Nanobody mutations against the NADH:ubiquinone oxidoreductase 30 kDa subunit domain

The target is an NADH:ubiquinone oxidoreductase 30 kDa subunit domain-containing protein from the SAR202 cluster bacterium AD-804-J14_MRT_500m, and its sequence here may cover only one domain. The site spans strands, a loop and a helical stretch, with aliphatic and aromatic side chains alongside charged ones.

Target sequence: METAAPNNQSKPQEQAESFSEEAHGFFALLVNVLGGRRFQRGLLYDRLQISVEPKDLEDICRLLKEDSRTNFKILLCIAAVDYVDYIQMVYVLLSPEHERTLGVKIDLSYEDLTVSSLSGIWRAADWYEREADDLFGVDFKGHPDLSPLLLYEGFEGFPGRKEFPFHEYDEY

The binder is a 115-residue nanobody (VHH), starting from this sequence: QVQLQESGGGLVQAGGSLRLSCAASGSPSSKKVRTWYRQAPGKQREWVATMLPIPFGVYASSVEGRFTLSRDNAKNTVYLQMNSLKPEDTAVYYCNLRNAIGSYWGQGTQVTVSS

Co-folded model of the target and the binder:
Amino acid sequence: METAAPNNQSKPQEQAESFSEEAHGFFALLVNVLGGRRFQRGLLYDRLQISVEPKDLEDICRLLKEDSRTNFKILLCIAAVDYVDYIQMVYVLLSPEHERTLGVKIDLSYEDLTVSSLSGIWRAADWYEREADDLFGVDFKGHPDLSPLLLYEGFEGFPGRKEFPFHEYDEY
Amino acid sequence: QVQLQESGGGLVQAGGSLRLSCAASGSPSSKKVRTWYRQAPGKQREWVATMLPIPFGVYASSVEGRFTLSRDNAKNTVYLQMNSLKPEDTAVYYCNLRNAIGSYWGQGTQVTVSS
């Protein structure tokens, strides 16, 4: 039955989410690994991504690291993108044994820039989370040391937000 | 365009040490991830250690405490210091470089540890 959708054709989103057979297989594996926790499938170019709720981030990441079918033992980086209404965090994971990467995305409302620390899962998270806190003011619950890496004296606001000058070098 | 050259392999007695080098050319950025893998005859390729863009190495459990990563950014080279070598460490060691586009592999360097 046709509804109020654009005239006489399928929804365009179905074409934009055309994943390869390998990607479909991997996402099916994730349904199993994540034990029914919600995630949205996605791609950035040809790289697999999932979007999850901030409240589920820690549990999902722990499962992704610990399950032998995924073995995401390495956190490559944490990227943060300042959009007008929210900050998007992207955790780039590597499973060196499976030679696979995965992006895990969350959106944080400026009204509540709080998310669980992943430093108990990947020790490298300590470094990346301190940088995100310093630049964007994200609050990582359970982080063993949330002291700013920058000097306290004279520090005002968050340099990574659009209202402050931000200069990112290409050596990322 | 990216090319990797491993070196430093050889024959060593158990308990000995070797330092492997992975030099990269055609990649100007130090934020590229460098990973060591190894492969013994008849076995699947095994992850050994990964050097992150920050000064932080991650190691497979079989080598943690014995192997140490370091990096010389001026030479675009990652080193794998291998101490307390065991016969089980015998393999061809491969360097992998990962960037935003894909991953690149060197030709490998043979490490042979005699008992």

Residues are numbered sequentially along each chain, not by an antibody scheme. All structures are predicted, and all binding changes are computed from them rather than measured.

In the starting design, binder T50, L52 and V58 in CDR2 gather around target I74, while binder V33 and L52 meet target L76 on the same strand. Binder I54 and F56 lie against the helical stretch. From the framework, W47 covers target K73, I74, P96 and E97, Y37 hydrogen bonds to the backbone of target P96, and R45 forms a salt bridge with target E99. CDR3 reaches target R47 and T101. Each mutant is made from, and compared with, the working design, meaning the best one so far.

The first mutant combines K31L in CDR1 with R98Y in CDR3. K31 has no lasting contact with the target, and R98 rests on target T101. Predicted affinity rises, and both mutations enter the working design. In a shifted pose, Y98 keeps target T101, adds packing with target R47, L76 and V92, and hydrogen bonds to that arginine. L31 stays out of the interface. The ring plausibly covers these strands better than arginine does, and it removes a positive charge near target R47, but neither mutation is tested alone, so the credit belongs to the pair.

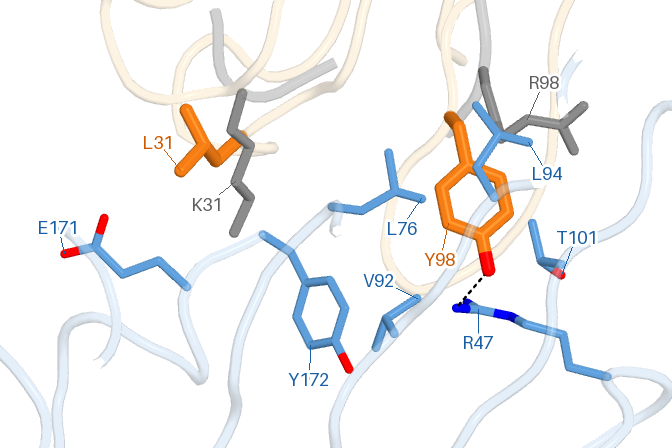
R98Y and K31L, with old side chains in gray, new ones in orange, and target residues including R47, L76, V92 and T101 in blue. Dashes in these pictures mark polar contacts in a single prediction; the text follows the consensus of the predictions, so the two can differ.

V58D in CDR2 comes together with N99Q in CDR3. V58 sits against target I74, and N99 has a backbone hydrogen bond to target R47. Computed binding is about the same, so the working design stands. The pose moves, D58 only grazes target I74, and Q99 has no stable contact. Binder Y98 trades target R47 and L76 for L94, while binder P53 and P55 settle on target Y128 and W127, respectively. These gains may offset the losses.

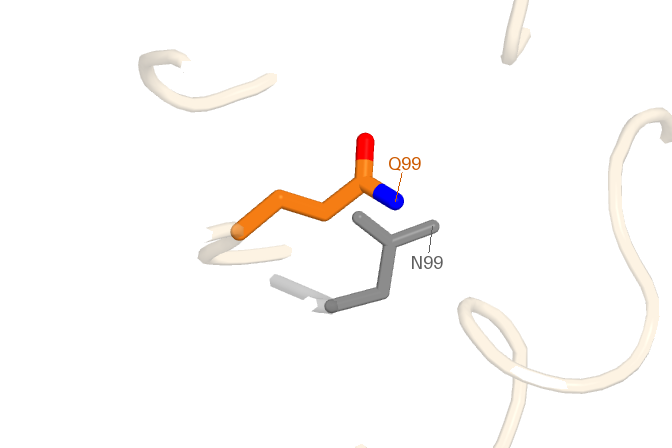
N99Q, with no target residue near enough to draw.

I101W enlarges a CDR3 residue that only brushes target R47. The mutant ranks about level with the working design and is not kept. Although the pose changes, the tryptophan makes the same marginal contact. A larger hydrophobic side chain generally pays only when it is buried, and this one seems to find nowhere to settle.

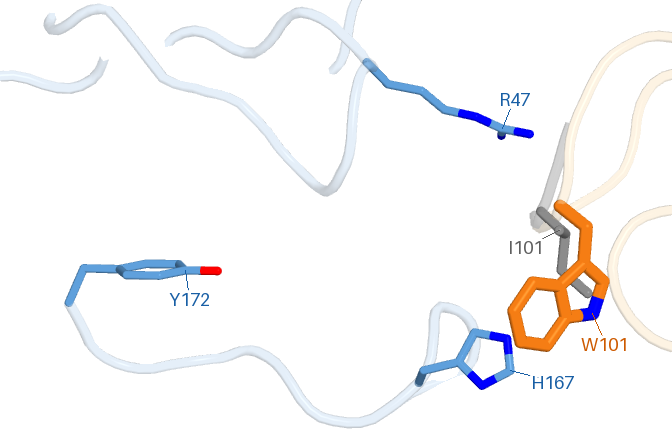
I101W with target R47, H167 and Y172.

Another mutant pairs L52F in CDR2 with G102Y in CDR3. In the working design L52 lies on target L76, and G102 has only a glancing contact with target R47. The pair is expected to hurt and is dropped. F52 contacts target I74 and A124 instead, and Y102 still hardly reaches the arginine. As the binder shifts, its I101 gains contact with target Y45 and R47, but its W47 leaves target I74 and its Y98 leaves target R47. The ring at position 52 may be too bulky, though this mutant cannot separate the two mutations.

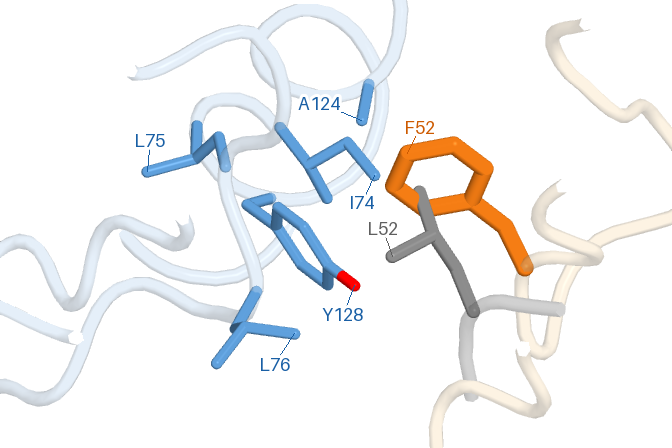
L52F among target I74, L75, L76, A124 and Y128.

F56L changes the CDR2 residue that leans on target R123 and A124 in the helical stretch. Computed binding goes up, and F56L joins K31L and R98Y in the working design. Leucine touches the same target residues, so its own contacts do not explain the gain. In the adjusted pose, binder I54 also reaches target A124, and binder L52 touches both target I74 and L76. The smaller side chain may let CDR2 seat more closely.

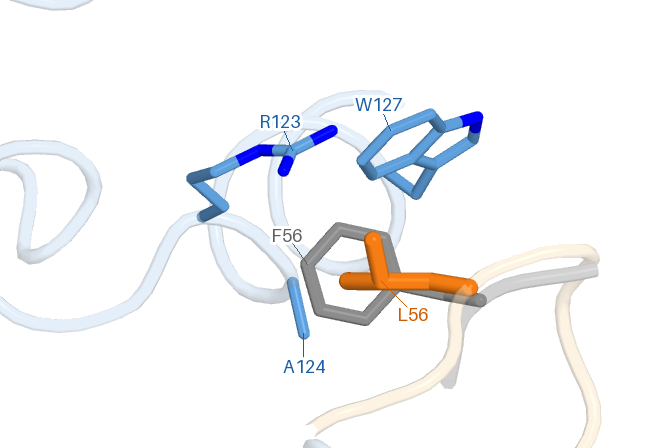
F56L beside target R123, A124 and W127.

P55G in CDR2 is combined with N99Q. P55 makes no persistent contact with the target, while N99 has its backbone hydrogen bond to target R47. This mutant ranks lower and is set aside. Q99 only skims the arginine, and in the altered pose binder L52 loses target I74 and L76, binder L56 loses target R123, and binder Y98 picks up target L94. Looser CDR2 packing is a likely cause, though either mutation could contribute.

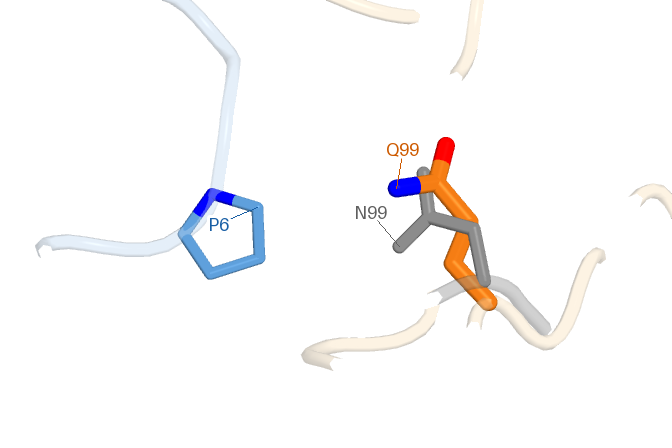
N99Q with target P6, the old binder laid onto the new pose.

I54D puts a carboxylate in CDR2, where the isoleucine nestles against target A124, W127 and Y128. Predicted affinity falls, so I54 stays. Of those partners, aspartate keeps only W127. The pose shifts too: binder W47 exchanges target I74 for K73, binder L52 comes off target L76, and binder Y98 loses its hydrogen bond. A short, charged side chain is costly to strip of water and probably covers this aromatic patch poorly.

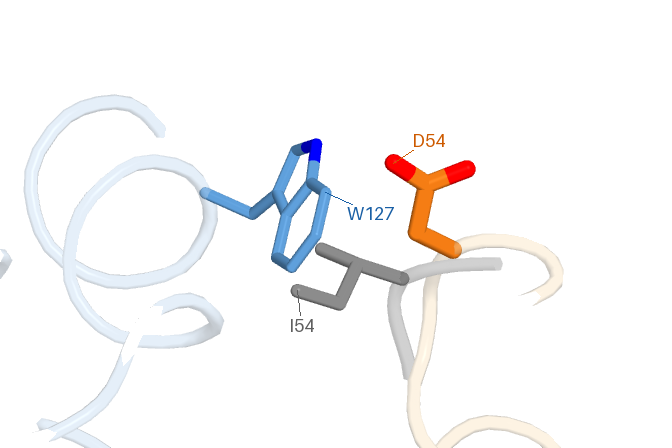
I54D beside target W127, with the old binder superimposed on the new pose.

L52N swaps the leucine that spans target I74 and L76 for an amide of similar size. It is predicted to destabilize the complex and is not carried forward. N52 makes only faint contact with target I74, L75 and A124, and as the binder moves, its W47 loses target I74 and its Y98 loses target R47. Similar size appears insufficient here, as a polar group offers little to these aliphatic side chains.

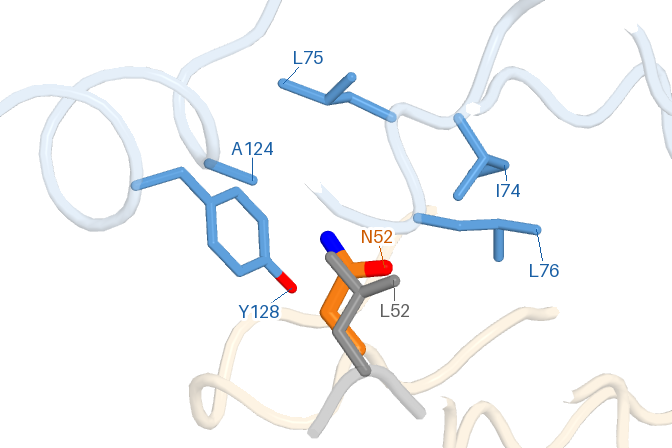
L52N with target I74, L75, L76, A124 and Y128.

P55G is next paired with I101F. The proline has no regular partner on the target, and the isoleucine is just within reach of target R47. Computed binding goes down, leaving the working design as it is. The pose holds, G55 makes no steady contact, and F101 is as peripheral as the residue it replaces. The contacts do not account for the drop.

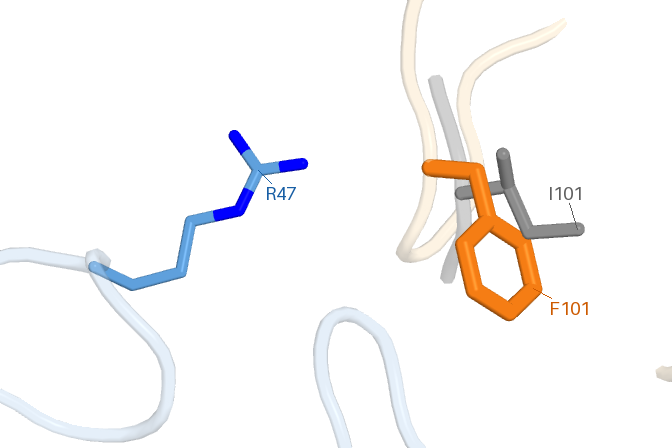
I101F near target R47, with the old binder overlaid on the new pose.

P55G alone removes the same proline, which sits between binder I54 and L56 without itself holding on to the target. The mutant ranks lower, and P55 is retained. Glycine gains no contact and the pose is unchanged, so the cause may lie within the loop. Proline restricts the backbone whereas glycine frees it, and a floppier CDR2 would cost more to order on binding. This mutation could also account for the predicted losses in the two pairs containing it.

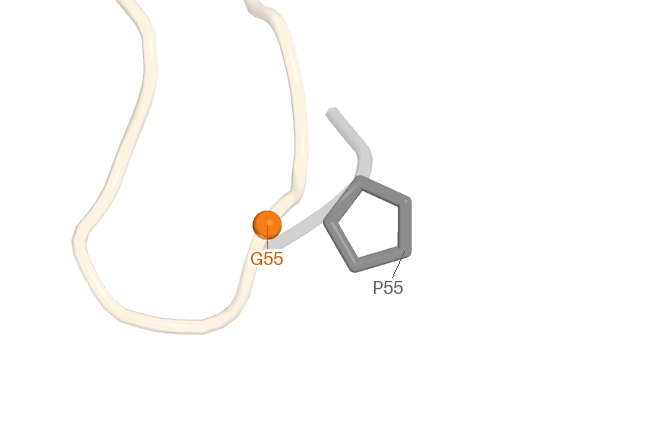
P55G, with no target residue close enough to show.

I54N places a neutral amide where isoleucine meets target A124, W127 and Y128. Predicted affinity falls sharply, and the mutation is discarded. N54 holds only target W127. In the shifted pose, binder V58 leaves target I74 and binder Y98 moves from target R47 to L94. Since asparagine carries no charge, the problem it shares with aspartate is probably the loss of hydrophobic bulk.

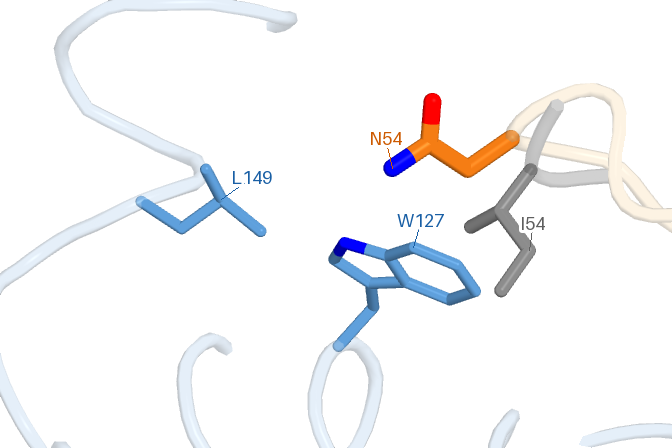
I54N with target W127 and L149, the old binder laid onto the new pose.

I54D and P55G together change the isoleucine on target A124, W127 and Y128 and the non-contacting proline beside it. The combination is expected to hurt a great deal and is not adopted. The binder repositions, and D54 forms a salt bridge with target R123. Meanwhile binder L52, L56 and V58 lose target L76, A124 and I74, respectively. The new ion pair apparently cannot repay the loss of nonpolar packing across CDR2.

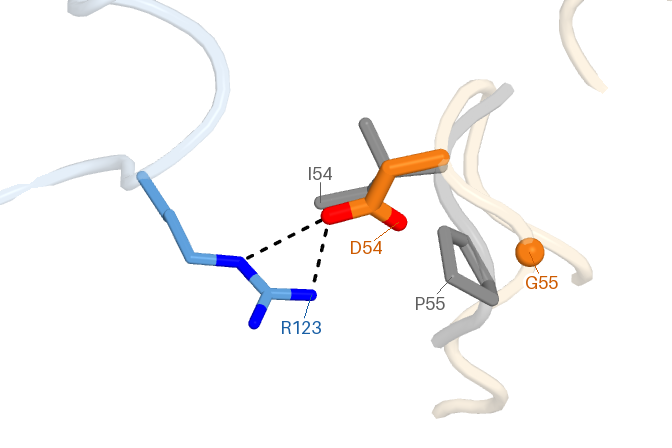
I54D and P55G with target R123, the old binder superimposed on the new pose.

I54D is also combined with V58L, altering both the contact with target A124, W127 and Y128 and the valine's contact with target I74. This mutant ranks far lower, and neither mutation is kept. L58 still lies on target I74, but D54 scarcely reaches target W127. With the pose displaced, binder L52 loses target L76 and binder Y98 loses target R47. The drop exceeds that for I54D alone, which suggests that leucine adds a cost in this setting, although V58L is not tested by itself.

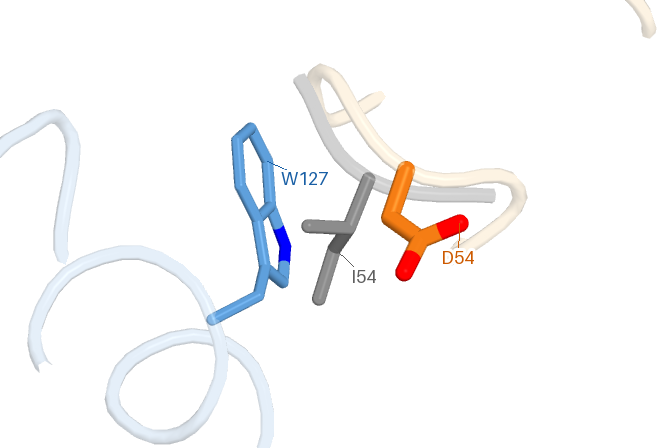
I54D and target W127, with the old binder overlaid on the new pose.

L52F alone puts a ring in place of the leucine touching target I74 and L76. Computed binding goes down steeply, so the leucine remains. F52 again contacts target I74 and A124. The pose changes, with binder I54 losing target A124 and Y128 and binder W47 losing target I74. The ring seems to crowd its neighbors off their partners. The milder drop with G102Y does not show that tyrosine compensates, because that mutant also had F56 rather than L56.

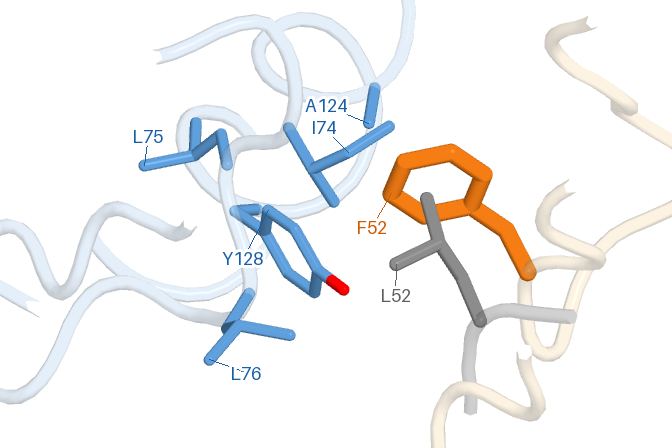
L52F alongside target I74, L75, L76, A124 and Y128.

L52I replaces the same leucine, on target I74 and L76, with its isomer. The mutation is predicted to destabilize the complex and is left out. In a shifted pose, I52 comes near target I74, L75, L76, A124 and Y128 but packs firmly against none. Size and hydrophobicity hardly change, so branching closer to the backbone probably spoils the fit.

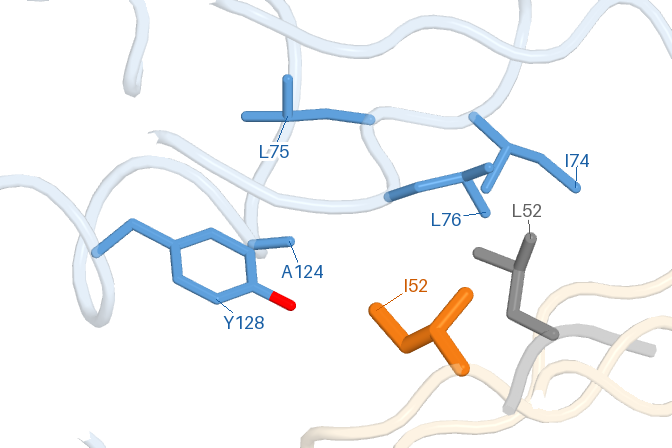
L52I with target I74, L75, L76, A124 and Y128.

The best design overall carries K31L, F56L and R98Y. It ranks higher than the starting design, and its interface is predicted with moderate confidence.

Final sequence: QVQLQESGGGLVQAGGSLRLSCAASGSPSSLKVRTWYRQAPGKQREWVATMLPIPLGVYASSVEGRFTLSRDNAKNTVYLQMNSLKPEDTAVYYCNLYNAIGSYWGQGTQVTVSS

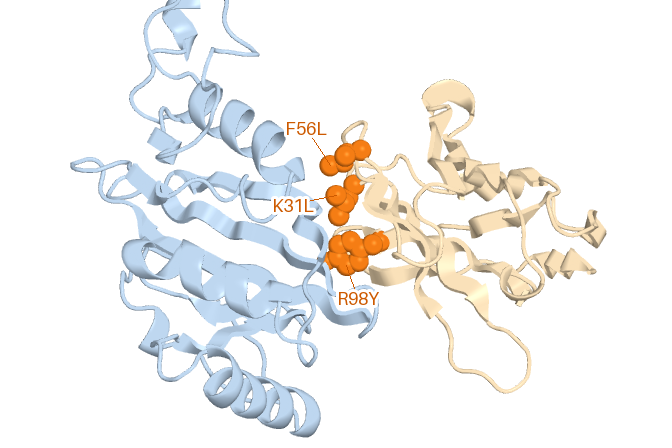
The whole final complex, with the target in pale blue, the binder in pale orange and the side chains that differ from the start as orange spheres.

Against this target, the predictions favor a closely fitted, nonpolar CDR2. They prefer leucine at binder position 52 on target I74 and L76, isoleucine at 54 on target A124, W127 and Y128, and leucine over phenylalanine at 56 on target R123 and A124. Proline at binder position 55 is favored over glycine, probably for loop shape. In CDR3, Y98, favored together with L31, covers target R47, L76 and T101, while binder N99 and A100 make backbone hydrogen bonds to target R47. Framework Y37, R45 and W47 supply aromatic packing and polar pairing around target P96, E97 and E99, though no mutant tests them.

The predictions argue against polar side chains at binder positions 52 and 54, even where a salt bridge forms, against phenylalanine or isoleucine at 52, and against glycine at 55. Aromatic bulk at binder positions 101 and 102 shows no clear benefit. What they favor is nonpolar side chains shaped to rest on the target's strand and helix at the same time.